# Fitting an antibody to a charged face of a PadR regulator

The site on this bacterial PadR family transcriptional regulator posed a problem of mixed chemistry. Its helices, strands and loops presented arginines interspersed with acidic side chains, along with nonpolar surface from tryptophan, alanine and proline. The binder, an antibody Fv, had to cover that surface without burying charges unpaired.

Target sequence: MGTDLLRGHLEGLLLAVLVDAPGHGYALSQRLGERSGGTLSVPEGSLYPALQRLERADLVTSAWSVTDGRRRRVYRLSPAGRRAATRSAQEWQAFSAAVDRVIGGLA

Starting antibody: VH: QVQLVQSGAEVKKPGASVKVSCKASGYTFTSYRMHWVRQAPGQGLEWMGYINAYQRYEKYNEKFRGKATMTSDTSASTAYMELSSLRSDDTAVYYCAREDIFTNTLDYWGQGTTVTVSS VL: DIVMTQSPSTLSASVGDRVTITCKASQDIDKYLAWYQQKPGKAPKLLISDATTLQSGVPSRFSGSGSGTEFTLTISSLQPDDFATYFCQQKYELPKTFGQGTKLEIK

Co-folded model of the target and the binder:
Amino acid sequence: MGTDLLRGHLEGLLLAVLVDAPGHGYALSQRLGERSGGTLSVPEGSLYPALQRLERADLVTSAWSVTDGRRRRVYRLSPAGRRAATRSAQEWQAFSAAVDRVIGGLA
Amino acid sequence: QVQLVQSGAEVKKPGASVKVSCKASGYTFTSYRMHWVRQAPGQGLEWMGYINAYQRYEKYNEKFRGKATMTSDTSASTAYMELSSLRSDDTAVYYCAREDIFTNTLDYWGQGTTVTVSS
Amino acid sequence: DIVMTQSPSTLSASVGDRVTITCKASQDIDKYLAWYQQKPGKAPKLLISDATTLQSGVPSRFSGSGSGTEFTLTISSLQPDDFATYFCQQKYELPKTFGQGTKLEIK
């Protein structure tokens, strides 16, 4: 159920969690889970392809880093990525408000 | 210490091709995108594109699409740029430069490779 | 493409002078501008990122300011070592573009 709702939105969610700080893929997945109250879970097979698409689009950049003796690929927003994160959030807020106006009358 | 060492000067005739190398040391090659920038005599700097050796793709300035071909050899920590169908207006100094992911700026540059195209 | 226009093209000044170089972008680029110094026969050297942030090892007499479309590089007290050509560069989007350069001549 949650993974179906994630479809089509994962890249925007990854941009949003990168606004706070850079992070490696596993940390970004954890950050998403924490900020959603445990509701959203990113399949491993979706996470890294989404990050690769963001990097090819010049919305993130990445480099190797050593953390706790382990070598991890760290991602961060580019200037274009910060703009995309803001735009994505604004578009979602507008969309969700419109949906609420249609559906909320049923309650 | 980060170092980018480029191949030596080249003199070519119109219609020939040239391949410039840029050997990186002092850092993890796949942690940084490698850019190419040219400077014609007495002129400013012109961005040509970059190669992402980690994901193995390139981005070109449209002006140089079809003229420049960027490749890399990760095992040798070396980036390459080939210029084809050389013309006299391709005479320039060609620089490789490393992009810092934190600032998205070109923080280390090679010494430059002079390519002279004359008939 | 975003056009970066520098002024003046050539600037003559004496040791100890305060000099200012201007860079204008053809569109709003936020703070996403860098300054480089190039001495004759040498590769460019990064001075400032994000319009105002000095690169490590750059003397504090260099400062940058501006946002949006207009940016300045200031040298508060010109030294002989500052004789060079200066370039601004936008990092807002691809293709990356440079200003045409300002040649600073010490006289």
């Amino acid at each position: 159920m949650g993974t179906d709702l994630l479809r089509g939105h994962l890249e925007g969610l990854l941009l949003a969690v990168l606004v706070d700080a850079p992070g490696h893929g596993y940390a970004l997945s954890q950050r998403l889970g924490e900020r959603s109250g445990g509701t959203l879970s990113v399949p491993e097979g979706s996470l890294y392809p989404a990050l690769q698409r963001l990097e090819r689009a010049d919305l993130v950049t990445s480099a190797w880093s050593v953390t706790d003796g382990r070598r991890r690929r760290v991602y961060r927003l580019s200037p274009a990525g910060r703009r995309a994160a803001t735009r994505s959030a604004q578009e979602w807020q507008a969309f969700s408000a419109a949906v609420d106006r249609v559906i909320g009358g049923l309650a | 210490q980060v170092q980018l060492v480029q191949s030596g000067a080249e003199v070519k005739k119109p219609g020939a091709s040239v391949k410039v190398s840029c050997k990186a040391s002092g850092y993890t090659f796949t942690s940084y995108r490698m850019h190419w920038v040219r400077q014609a005599p007495g002129q400013g700097l012109e961005w040509m594109g970059y190669i992402n050796a980690y994901q193995r793709y390139e981005k070109y300035n449209e002006k140089f699409r079809g003229k420049a071909t960027m490749t890399s050899d990760t095992s040798a920590s070396t980036a390459y740029m080939e210029l084809s169908s050389l013309r006299s207006d391709d005479t320039a100094v060609y620089y490789c430069a490393r992009e810092d992911i934190f600032t998205n700026t070109l923080d280390y540059w090679g010494q430059g490779t002079t390519v002279t195209v004359s008939s | 493409d975003i056009v970066m226009t520098q002024s003046p093209s050539t600037l003559s000044a004496s040791v100890g002078d305060r000099v200012t170089i201007t860079c204008k972008a053809s569109q709003d680029i936020d703070k996403y501008l860098a300054w480089y110094q190039q001495k004759p026969g040498k590769a460019p050297k990064l001075l400032i990122s994000d319009a105002t942030t000095l690169q490590s090892g750059v003397p504090s007499r260099f400062s940058g300011s501006g946002s949006g479309t207009e940016f300045t590089l200031t040298i508060s007290s010109l030294q002989p070592d500052d004789f060079a050509t200066y370039f601004c560069q936008q990092k807002y989007e691809l293709p990356k573009t440079f200003g045409q350069g300002t040649k600073l001549e010490i006289k």

All structures and binding effects described here were predicted by computation, not measured at the bench. Numbering is sequential along each chain, without an antibody scheme, and antibody residues are labelled heavy or light. Each trial was built on the current lead, initially the starting antibody, and its mutations were kept only if they improved on it.

## Trial 1

Heavy T30W was paired with heavy I101K. The threonine had hydrogen-bonded to target W64 and R73, while the isoleucine had rested on target T61, S62, A63 and R76. Predicted affinity was much lower, and the variant could not be placed reliably on the target. Lysine near target R76 may have been repelled, though the bulky tryptophan could also have been responsible.

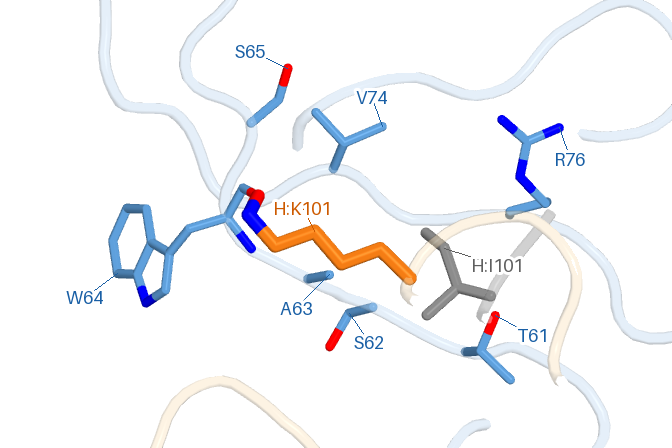
Heavy I101K near target T61, A63 and R76, with the old side chain gray, the new one orange and target residues blue. These views use one predicted model apiece and draw its polar contacts as dashes; the discussion ignores those that don't recur across predictions.

## Trial 2

The mutations were heavy Q55D, R56G and N104G. The glutamine had hydrogen-bonded to target E55, the arginine had grazed target R56, and the asparagine had lain against target P79. This variant was a far poorer predicted binder, with no dependable pose. Aspartate beside target E55 probably brought like charges together, and the glycines may have loosened their loops.

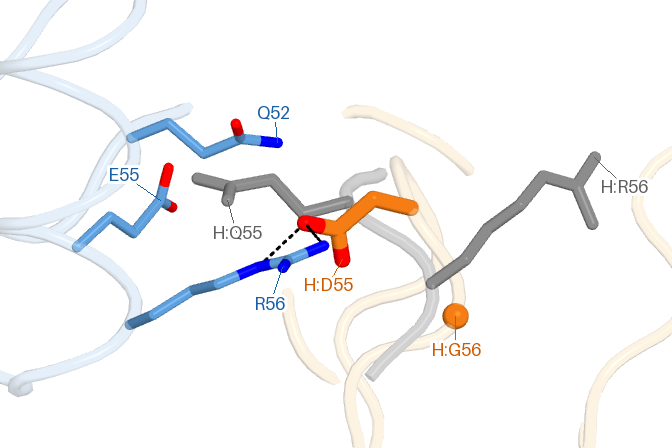
Heavy Q55D and R56G beside target Q52, E55 and R56.

## Trial 3

Heavy S31H, Y57H and F102I came next. The serine had hydrogen-bonded to the backbone of target W64, the tyrosine had contacted target E55 and R56, and the phenylalanine had leaned on target R76. The predicted effect was strongly negative. The new contacts were uncertain, but histidine may have been too large for the serine's close approach to the strand.

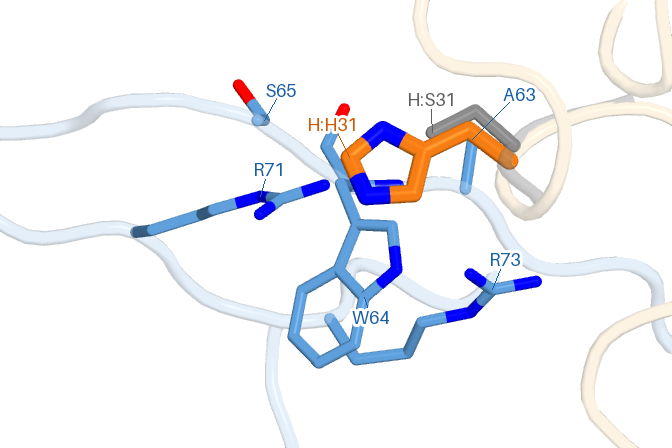
Heavy S31H, overlaid on the lead's pose, near target A63, W64 and R73.

## Trial 4

This trial combined heavy K59T, heavy N104S and light Y92S. The original residues had reached the backbone of target R56, target P79 and target R83, respectively. The variant was predicted to bind more weakly, and its placement was unclear. Every mutation shortened a side chain, so lost reach was a plausible cause.

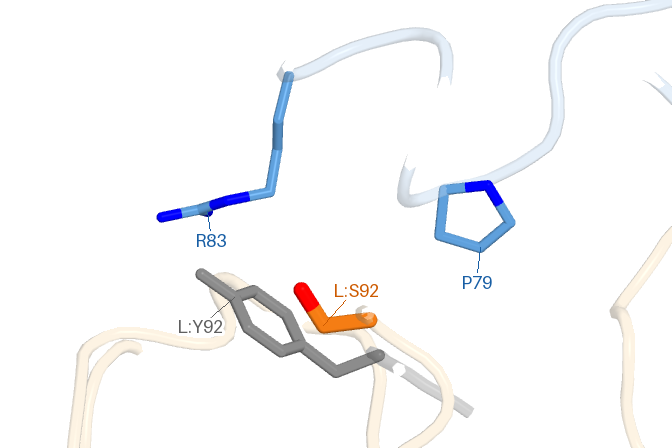
Light Y92S with target P79 and R83.

## Trial 5

Heavy Y54F and Q55N accompanied light Y32E. Heavy Y54 had covered target W64 and R73, heavy Q55 had met target Q52 and E55, and light Y32 had sat against target P79. Predicted affinity came out far lower, without a trustworthy structure. The heavy mutations were conservative but removed a hydroxyl and shortened an amide's reach, while glutamate was probably a poor partner for the proline ring.

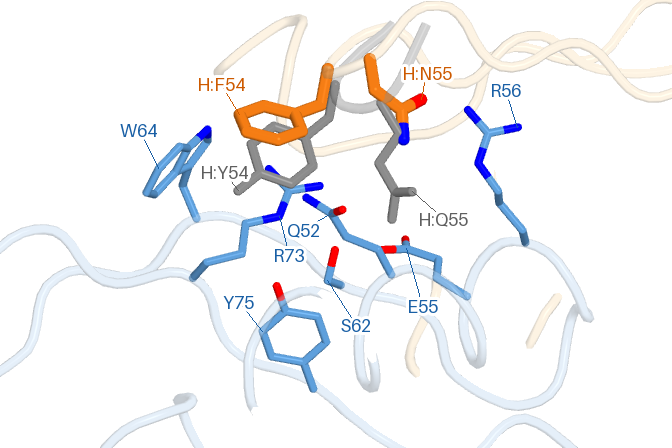
Heavy Y54F and Q55N, overlaid on the lead's pose, near target Q52, E55, W64 and R73.

## Trial 6

Light Y92R and L94Y replaced residues lying against target R83 and D58, respectively. The result was a much poorer predicted binder with no clear orientation. An arginine facing target R83 suggested repulsion, although crowding by the new tyrosine was also possible.

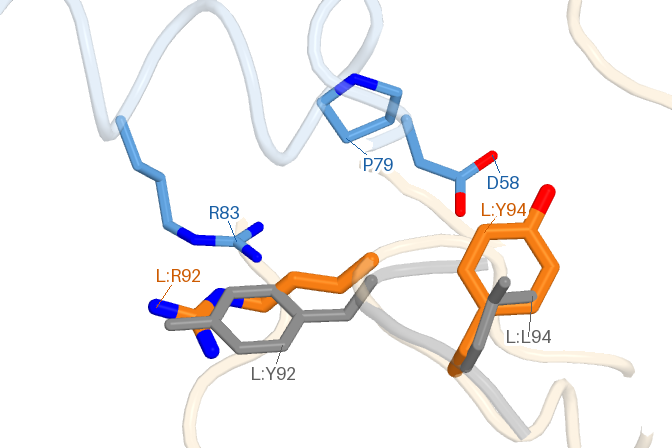
Light Y92R and L94Y with target D58, P79 and R83.

## Trial 7

Heavy N104H alone changed the asparagine that had rested on target P79. Predicted affinity was higher, and the variant became the current lead. Histidine kept that contact, extended to target T61 and S78, and hydrogen-bonded to the backbone of target L77. Its broad polar ring apparently fitted well enough to outweigh losses at target R76, where backbone hydrogen bonds from heavy I101 and F102 disappeared, along with the isoleucine's packing.

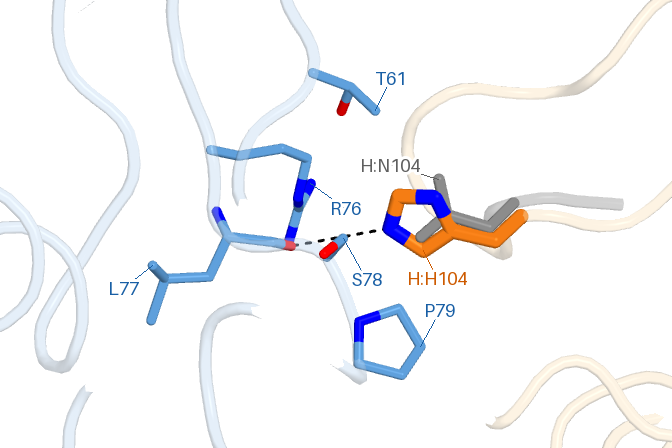
Heavy N104H among target T61, L77, S78 and P79.

## Trial 8

Heavy F102D exchanged the phenylalanine lying on target R76 for an acid. The variant was predicted to bind much more weakly. No reliable pose emerged to support the salt bridge one might have expected. The ring probably offered the arginine a broad packing surface that a short, strongly hydrated carboxylate could not replace.

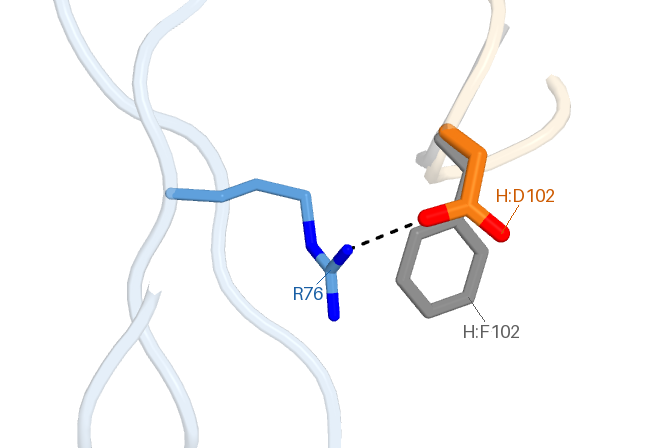
Heavy F102D beside target R76.

## Trial 9

Heavy R56Y was made with light Y92V. The arginine had only brushed target R56, whereas the tyrosine had engaged target R83 through packing and a backbone hydrogen bond. The predicted effect was positive, and both mutations entered the current lead.

Heavy Y56 made no persistent contact, but light V92 touched target P79 and R83. Target R83 also gained a hydrogen bond from the light D28 backbone and a salt bridge with light D30, while light K96 paired with target D58. The smaller valine may have let the light chain settle closer, though removing a positive charge near an arginine-rich surface could also have helped.

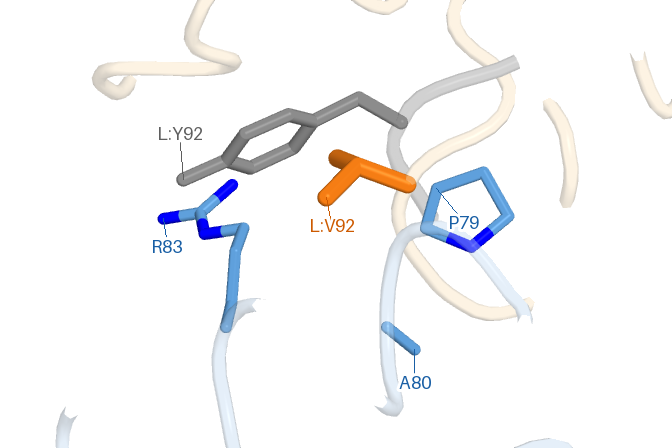
Light Y92V with target P79, A80 and R83.

## Trial 10

Heavy Q55T, heavy H104M and light D28W were tried together. The glutamine had contacted target Q52 and E55, the histidine target T61, S78 and P79, and the aspartate's backbone target R83. Predicted affinity was much lower, and the geometry was unresolved. Threonine may have fallen short of target E55, and methionine lacked histidine's flat polar ring, but neither effect was separable from the tryptophan's.

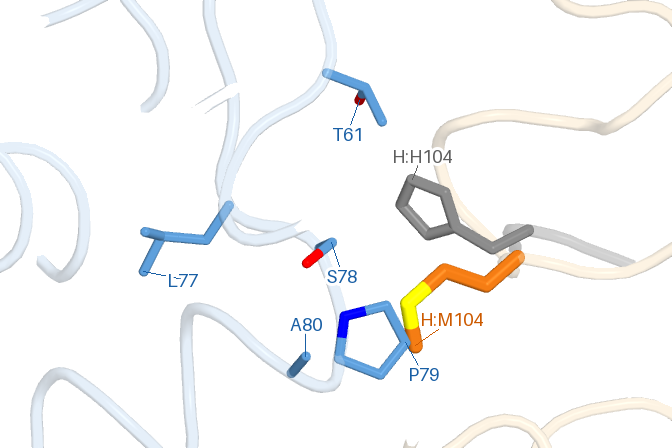
Heavy H104M, overlaid on the lead's pose, near target T61, S78 and P79.

## Trial 11

Heavy T28V altered a residue skimming target W64, and light L94E altered the leucine against target D58. The pair made a far poorer predicted binder. With no firm pose to inspect, repulsion between the glutamate and target D58 was the likeliest inference.

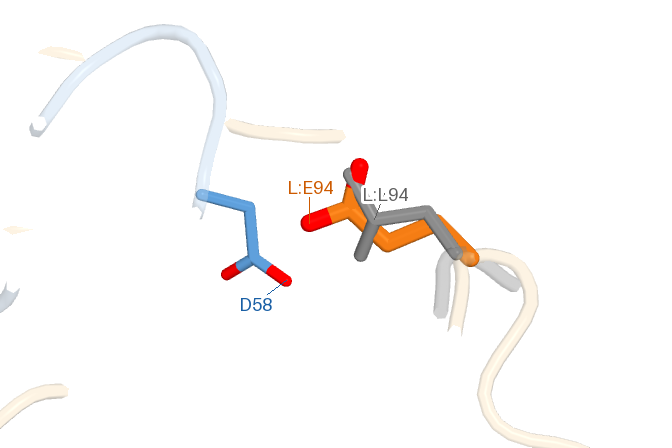
Light L94E, overlaid on the lead's pose, beside target D58.

## Trial 12

Heavy I101P replaced an isoleucine that, in the current lead, rested on target A63. The predicted effect was negative. Proline kept that contact and added a backbone hydrogen bond to target T61, while heavy H104 regained its bond to the target L77 backbone. These contacts did not explain the loss; proline may have strained the loop.

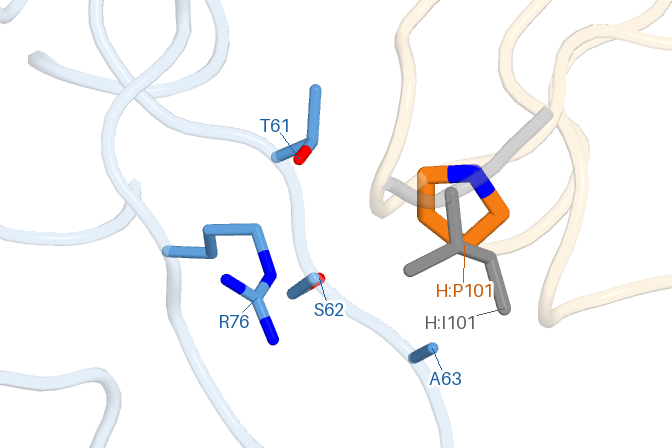
Heavy I101P near target T61, S62, A63 and R76.

## Trial 13

Heavy Y50P and Y54R each removed a tyrosine, the first hydrogen-bonded to target D58 and the second lying across target W64 and R73. Predicted affinity was far lower, and the complex had no convincing arrangement. Proline could not preserve the hydroxyl's bond and may have distorted the backbone, while arginine probably sat poorly beside target R73.

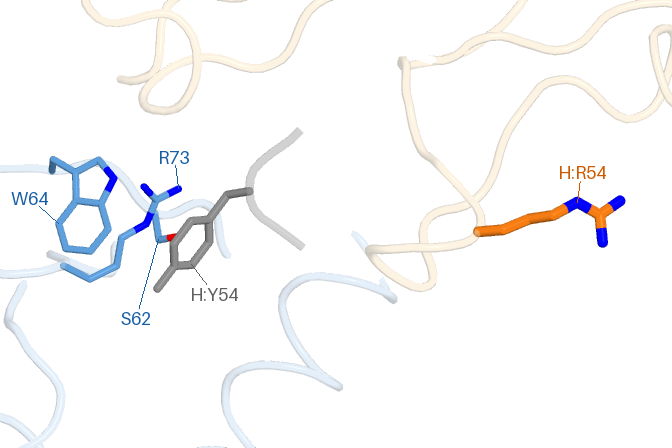
Heavy Y54R, overlaid on the lead's pose, near target S62, W64 and R73.

## Trial 14

Heavy E58P was combined with light K91L and E93D. Neither glutamate had made lasting contact, and the lysine had only grazed target P79. This variant was predicted to bind more tightly and became the current lead. The new residues stayed just as peripheral, while heavy H104 lost contact with target S78 and light D30 lost its bridge to target R83. The contacts left the gain unexplained, although loop shape or charge balance may have contributed.

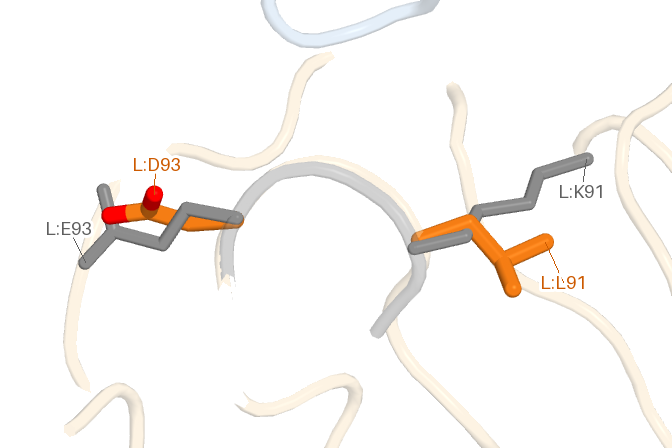
Light K91L and E93D, with no target residue close enough to draw.

## Trial 15

Heavy Y54K, heavy Q55M and light L94I changed the tyrosine on target W64 and R73, the glutamine bonded to target E55, and the leucine on target D58. Predicted affinity was lower. Lysine touched target R73 but not W64, and methionine lay against target Q52, E55 and R56 without the hydrogen bond. Isoleucine still met target D58, while light V92 lost target P79. The missing aromatic packing and hydrogen bond were plausible causes.

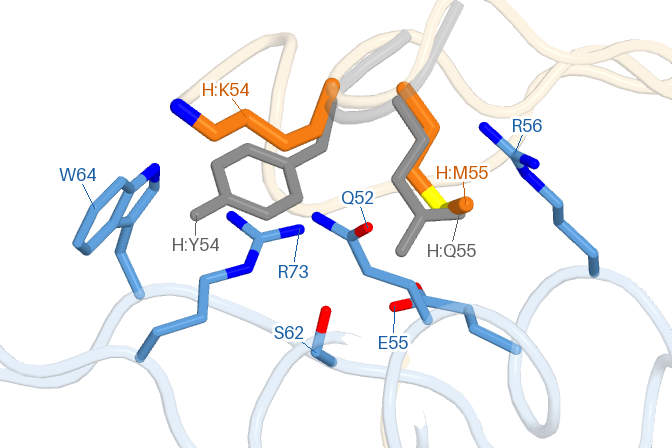
Heavy Q55M and Y54K near target Q52, E55, R56, W64 and R73.

## The final design and what the target favored

The best design was the lead from trial 14, a far better predicted binder than the starting antibody. It carried heavy R56Y, E58P and N104H with light K91L, Y92V and E93D.

Final antibody: VH: QVQLVQSGAEVKKPGASVKVSCKASGYTFTSYRMHWVRQAPGQGLEWMGYINAYQYYPKYNEKFRGKATMTSDTSASTAYMELSSLRSDDTAVYYCAREDIFTHTLDYWGQGTTVTVSS VL: DIVMTQSPSTLSASVGDRVTITCKASQDIDKYLAWYQQKPGKAPKLLISDATTLQSGVPSRFSGSGSGTEFTLTISSLQPDDFATYFCQQLVDLPKTFGQGTKLEIK

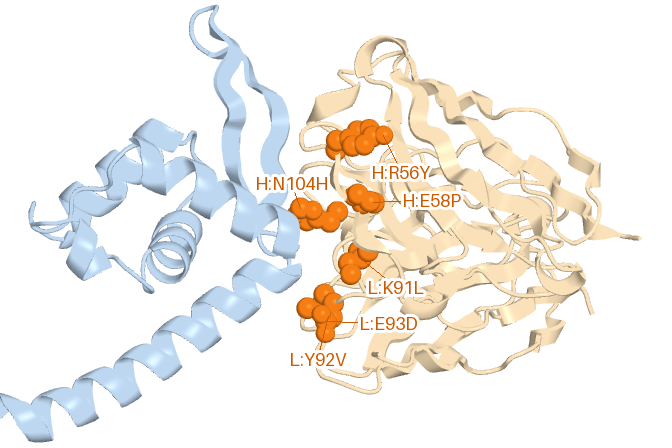
The final complex, with the target pale blue, the antibody pale orange and the mutated side chains as orange spheres.

The predictions favored aromatic rings against the target's arginines, with heavy Y54 on target W64 and R73, heavy Y57 on target R56, and heavy F102 on target R76. Around target P79 they preferred histidine at heavy 104, alongside light Y32 and a compact light V92. Along the strand they retained small hydrogen-bonding residues at heavy 30 and 31 and a branched hydrophobe at heavy 101.

The acidic patch was best served by donors and cations: heavy N52 and Q55 for target E55, and heavy R33, heavy Y50 and light K96 for target D58, with nonpolar light L94 alongside.

The predictions disfavored acids facing target E55 or D58, cations facing its arginines, aspartate at heavy 102 and proline at heavy 101. Only the preferences at heavy 101, 102 and 104 were tested by single mutations; the rest were inferred from combined mutations and modelled contacts.